# Mutating a nanobody against a DUF2442 domain-containing protein

The target is a DUF2442 domain-containing protein.

Target sequence: MIRPADVEARDGYRIWLRYSDGTMGEIDLSHLAGRGVFKAWNKRAFFETVHVSEVGAIAWGEDLELCPDALYMQLTGKSVEEVMPGARTLIADA

Starting nanobody, numbered sequentially like the target: QVQLQESGGGLEQPGGSLRLSCATSGVDLGGNAVGWYRQAPGKQRELVATFPSGDIIEYADFVEGRFTISRDNAKNTVYLQMNGLRPEDTAVYYCHAKVDIFGGLASYHYWGQGTQVTVSS

All structures and effects here are expectations from a structure prediction model, not measurements, and real binding may differ.

## Design 1: H109R

H109R leaves predicted binding about the same. In the nanobody's CDR3 loop, arginine turns histidine's hydrogen bond with the target's E65 into a salt bridge and keeps the backbone bond to neighboring D63. The charge pairing brings no clear benefit, so the starting sequence remains the working design.

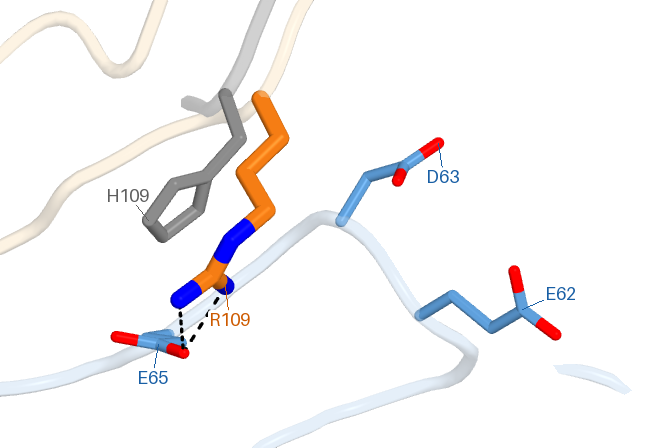
H109R beside the target's E62, D63 and E65, with the old side chain gray, the new one orange and target residues blue. Dashes in these pictures mark polar contacts in a single prediction; the text follows the consensus of the predictions, so the two can differ.

## Design 2: S53R + A106L

S53R + A106L is predicted to impair binding, and the nanobody can no longer be placed reliably. S53, in CDR2, had no stable contact, while A106, in CDR3, rested against the target's F38. Leucine may crowd that spot, but either mutation could be responsible. Both are dropped.

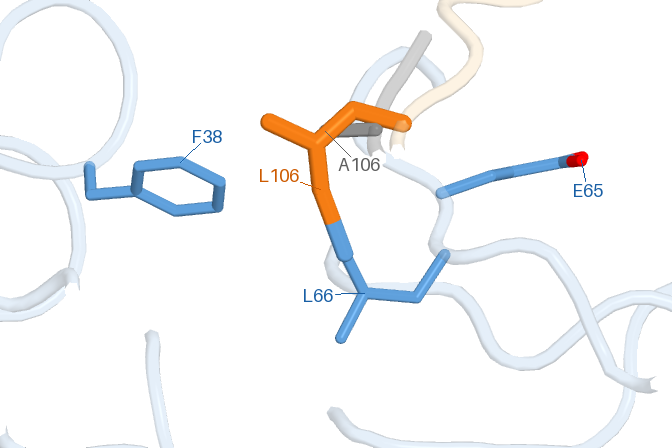
A106L with the target's F38, E65 and L66.

## Design 3: I101L

I101L is predicted to improve binding. Isoleucine at this CDR3 position only grazed the target's V37, whereas leucine settles against it, perhaps because branching farther from the backbone suits this hydrophobic contact. Although the salt bridge from the nanobody's K98 to the target's E65 disappears, this becomes the working design.

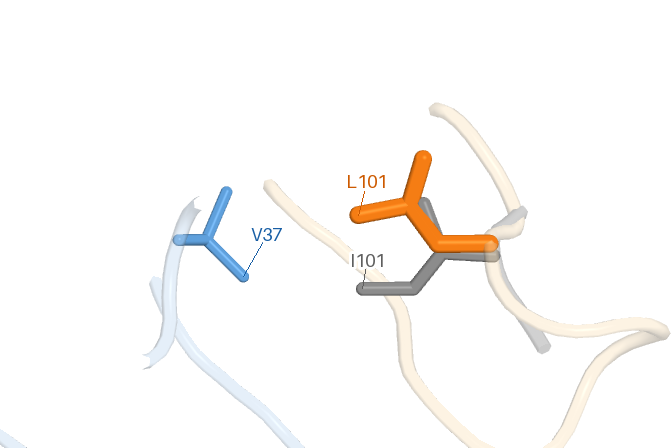
I101L near the target's V37, with the old nanobody overlaid on the new pose.

## Design 4: A106V

A106V brings a large predicted loss. Alanine lay against the target's F38, but with valine no dependable binding arrangement emerges. Even a small branched side chain seems too much here, and alanine stays.

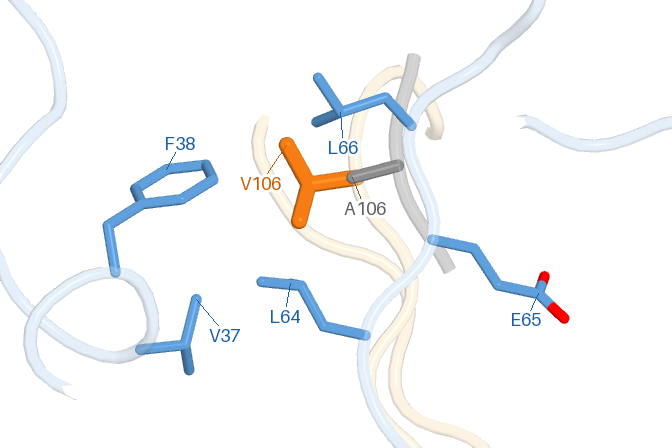
A106V among the target's V37, F38, L64, E65 and L66.

## Design 5: L101F

L101F makes little difference to the prediction. The ring meets the target's V37 as leucine did, while contact with the target's L32 passes from the nanobody's L105 to its F102. Extra hydrophobic bulk apparently adds little, so L101 is kept.

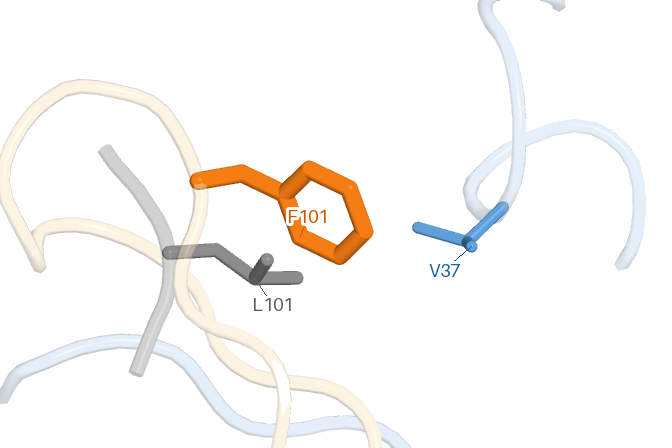
L101F next to the target's V37.

## Design 6: A106K

A106K is strongly disfavored by the calculation, which yields no trustworthy pose. A long, charged side chain replaces the methyl group beside the target's F38. Since uncharged valine also fared badly, size is a likelier shared problem than charge. The mutation is discarded.

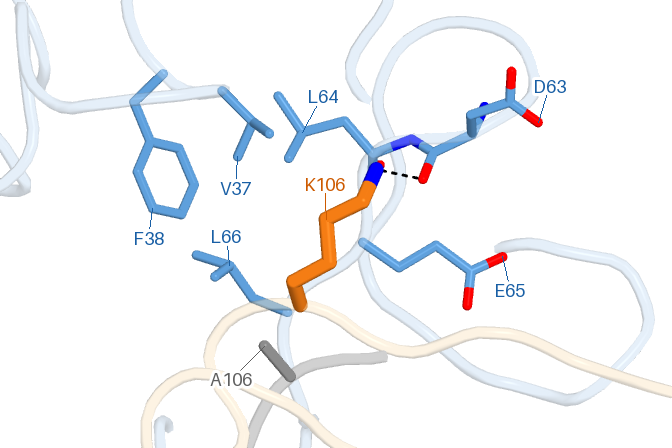
A106K with the target's V37, F38 and D63 through L66.

## Design 7: L105F

With L105F, the nanobody is predicted to bind more tightly. Leucine touched the target's L32 and L90. Phenylalanine gives up L90 but keeps L32 and reaches L66, A70 and L71, preserving the backbone hydrogen bond to the target's C67. The flat ring probably fills this hydrophobic pocket between strand and helices more completely. F105 joins the working design.

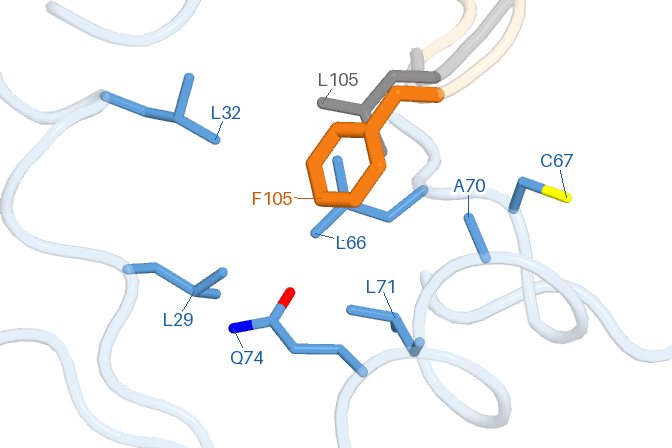
L105F amid the target's L32, L66, C67, A70 and L71.

## Design 8: F102L + H109N

F102L + H109N comes out roughly level in the prediction. Leucine retains the target's L32 and F38 but loses R35. Asparagine, polar like histidine, still hydrogen-bonds to the target's D63 and E65. Elsewhere, the nanobody's S107 gains a hydrogen bond to E65, and its framework R45 loses a salt bridge to the target's E62. The pair is not adopted.

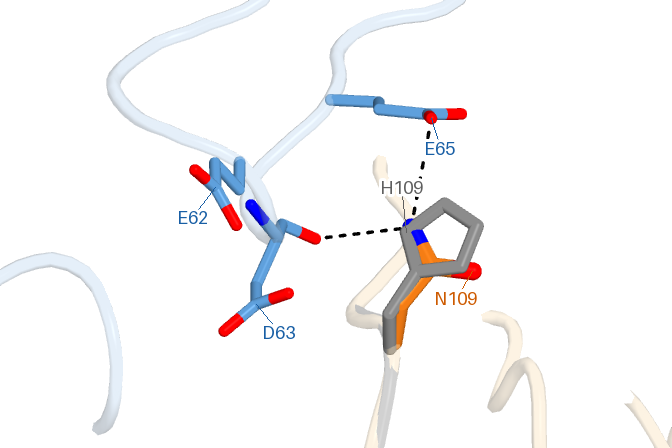
H109N alongside the target's E62, D63 and E65.

## Design 9: S107W + H109R

S107W + H109R falls far behind in the prediction. Tryptophan keeps serine's backbone bond to the target's E65 and spreads over E65, L66 and C67, while arginine forms a salt bridge with E65. The nanobody loses its R45 salt bridge and F102's contact with the target's R35. H109R alone was neutral earlier, which casts suspicion on the bulky tryptophan. Neither is kept.

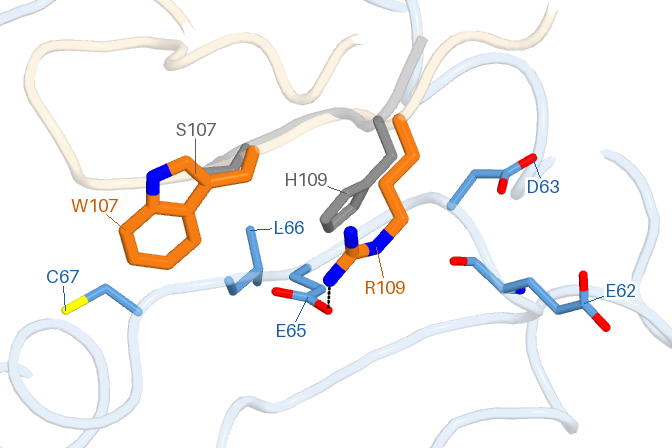
S107W and H109R along the target's E62, D63, E65, L66 and C67.

## Design 10: A106Y

A106Y is predicted to impair binding severely, leaving the pose uncertain. In the working design, alanine only brushes the target's F38, E65 and L66. That gap is evidently too narrow for an aromatic ring, and A106 remains.

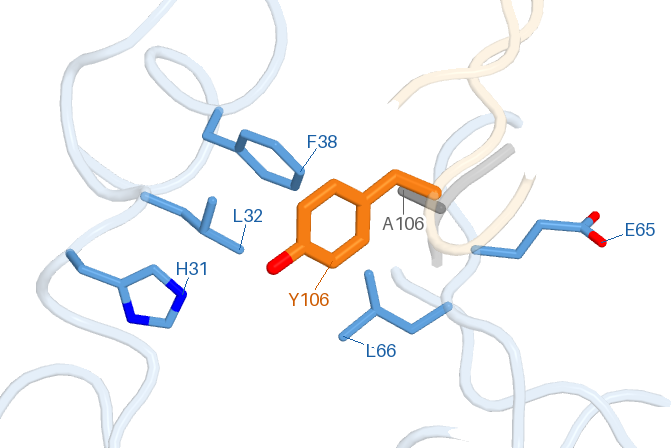
A106Y with the target's H31, L32, F38, E65 and L66.

## Design 11: D100Y + F102L

D100Y + F102L gives a predicted gain. Neither aspartate nor tyrosine at CDR3 position 100 makes a lasting target contact, and L102 again holds the target's L32 and F38 without R35. As in design 8, the nanobody gains the S107 hydrogen bond and loses the R45 salt bridge. These contacts do not explain the gain, and neither mutation was tried alone. Both enter the working design.

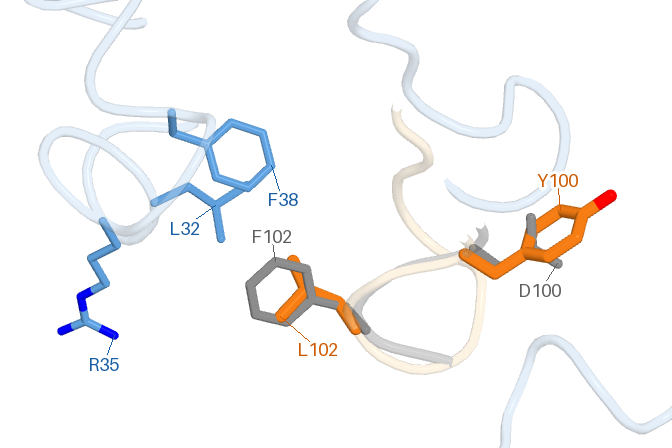
D100Y and F102L, shown with the target's L32, R35 and F38.

## Design 12: S107Y

The calculation disfavors S107Y. Tyrosine keeps the backbone bond to the target's E65 and leans on E65 and C67, but serine's side-chain hydrogen bond to E65 is gone. So is the salt bridge to E65 that the nanobody's K98 had regained. As with tryptophan, a large ring seems to suit this polar spot poorly, so serine stays.

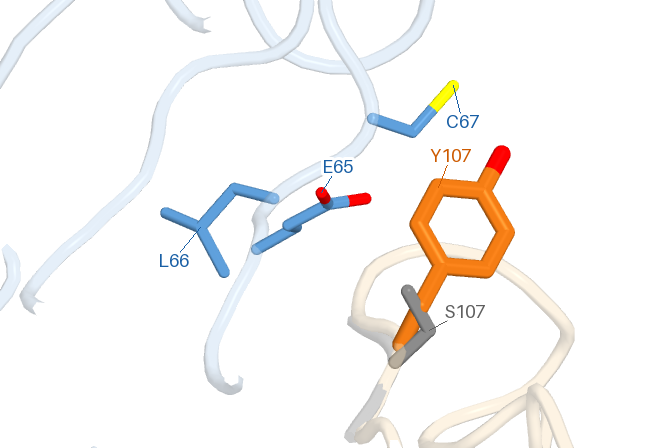
S107Y against the target's E65, L66 and C67.

## Design 13: F105I

F105I is predicted to bind more weakly. The backbone bond to the target's C67 survives, but isoleucine touches only A70, giving up L32, L66 and L71. It probably leaves the pocket underfilled, and the working design keeps phenylalanine.

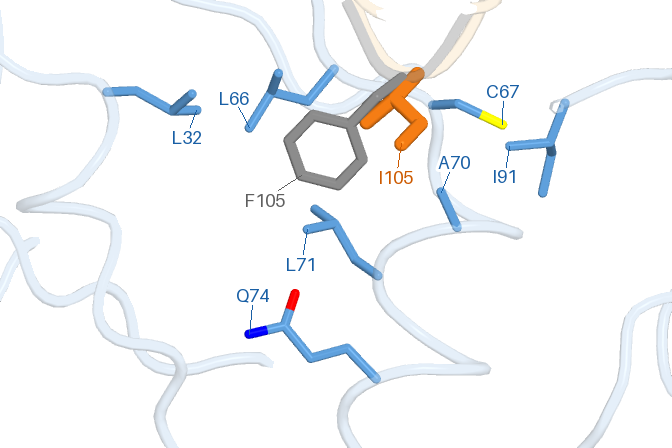
F105I with the target's L32, L66, C67, A70 and L71.

## Design 14: G103I

G103I produces a large predicted loss. This CDR3 glycine skimmed the target's L90 and A92. Isoleucine instead meets the target's L32, R35 and F38, and the pose moves. The nanobody's L102 loses L32 and F38, and its F105 loses L32. The new side chain appears to displace its neighbors, and it is dropped.

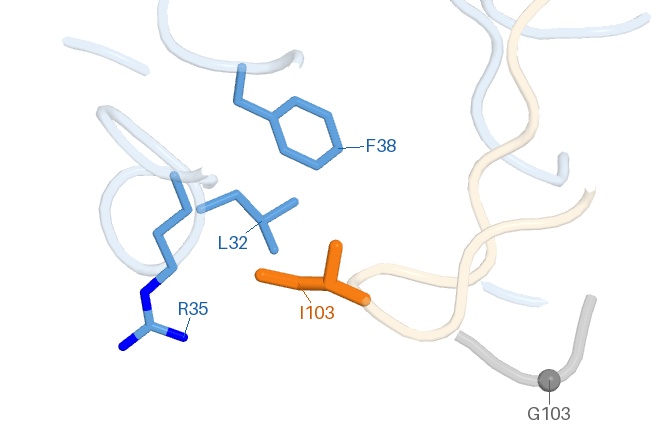
G103I near the target's L32, R35 and F38, with the old nanobody overlaid on the new pose.

## Design 15: G104W + F105W

G104W + F105W comes out far behind in the prediction. Where glycine scarcely reached the target's C67, W104 contacts C67, A70, M73 and M84. W105 keeps the backbone bond and the target's A70 and L71, but trades L32 and L66 for Q74. Lost loop flexibility or a poorer pocket fit could be the cause, and the pair cannot distinguish them. Both are set aside.

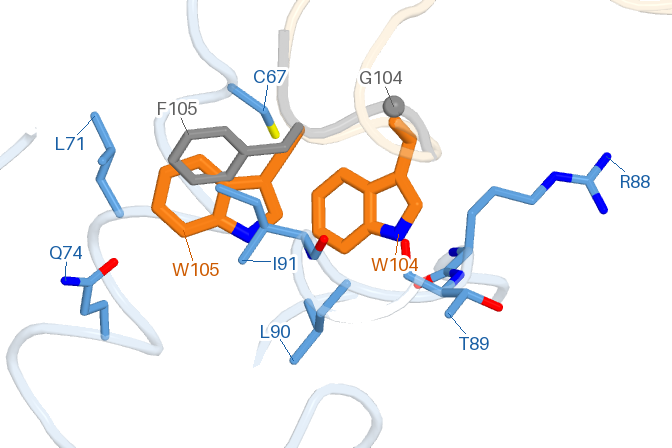
G104W and F105W with target residues including C67, L71, Q74 and L90.

## Design 16: A33G + I56G

Predicted binding hardly moves with A33G + I56G. These positions, in CDR1 and CDR2 respectively, make no persistent target contact before or after, which fits the neutral result. The working design is unchanged.

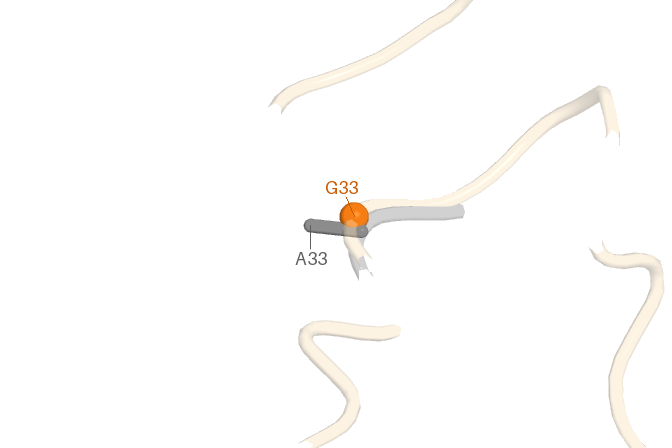
A33G, with no target residue close enough to draw.

## Design 17: A106M

A106M is heavily disfavored by the calculation. Methionine goes beyond alanine's light touch to press against the target's V37 and F38. Meanwhile the nanobody's L101 loses V37, and its L102 loses the target's L32 and F38. Even a flexible side chain seems to fit only by pushing neighbors away, so alanine is retained.

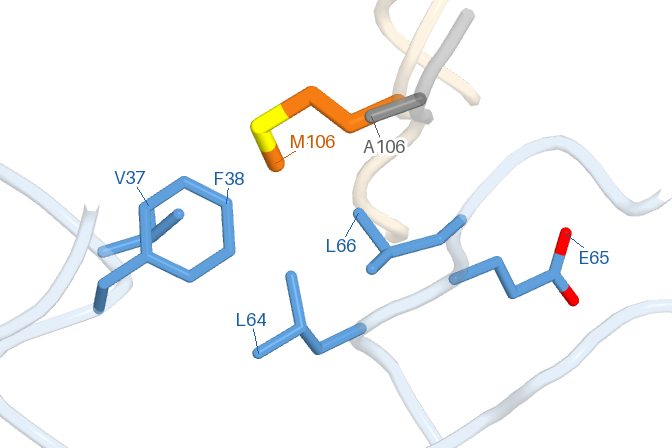
A106M near the target's V37, F38 and L64 through L66, with the old nanobody overlaid on the new pose.

## Design 18: G103T + Y108S

G103T + Y108S is predicted to bind much more weakly. T103 finds no stable contact in place of glycine's faint ones. In the same loop, Y108 covered the target's V37, D63 and L64, whereas serine offers only a hydrogen bond to D63's backbone. Losing the ring plausibly matters, but so might losing glycine. Neither mutation is carried forward.

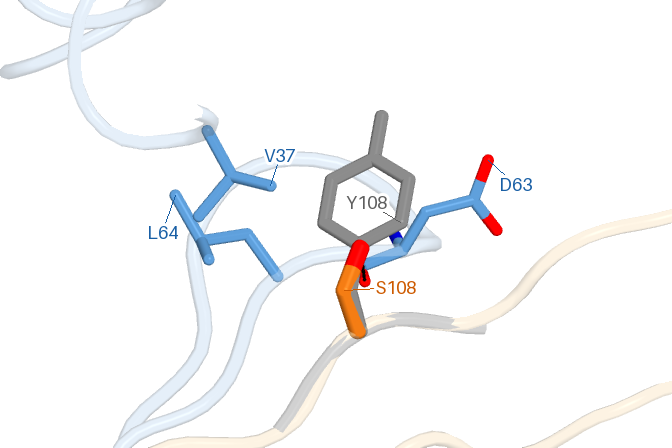
Y108S with the target's V37, D63 and L64.

## What this target wants

The best sequence is design 11, carrying D100Y + I101L + F102L + L105F. It has a confidently modelled interface and is predicted to bind far better than the start.

Final nanobody: QVQLQESGGGLEQPGGSLRLSCATSGVDLGGNAVGWYRQAPGKQRELVATFPSGDIIEYADFVEGRFTISRDNAKNTVYLQMNGLRPEDTAVYYCHAKVYLLGGFASYHYWGQGTQVTVSS

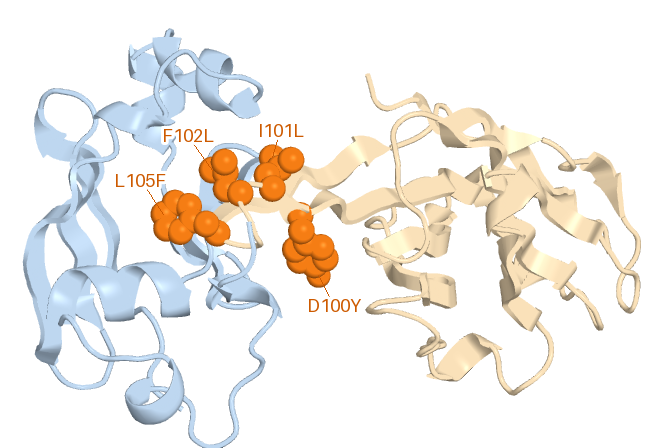
The final complex, with the target pale blue, the nanobody pale orange and side chains that differ from the start as orange spheres.

The predictions favor a CDR3 that pairs with the target's strand edge. The backbones of nanobody residues 105, 107 and 109 hydrogen-bond to the target's C67, E65 and D63, respectively. Polar groups surround this pairing: the nanobody's K98, S107 and H109 engage E65, and its framework W111 bonds to D63. Small, polar serine is preferred at 107, while 109 appears to tolerate arginine or asparagine.

Alongside, the predictions favor well-fitted hydrophobic side chains. Phenylalanine at nanobody position 105 beats leucine and isoleucine in the pocket formed by the target's L32, L66, A70 and L71. Leucine or phenylalanine at 101 suits the target's V37, and L102 covers its L32 and F38. The nanobody's Y108, over the target's V37 and L64, looks worth keeping. Y100 is favored together with L102, for reasons the contacts leave open.

The calculations argue against anything larger than alanine at nanobody position 106, large rings at 107, and replacing G103 or G104, though G104 was only changed in a pair. Added bulk at these positions often makes new contacts while costing established ones, and predicted binding suffers.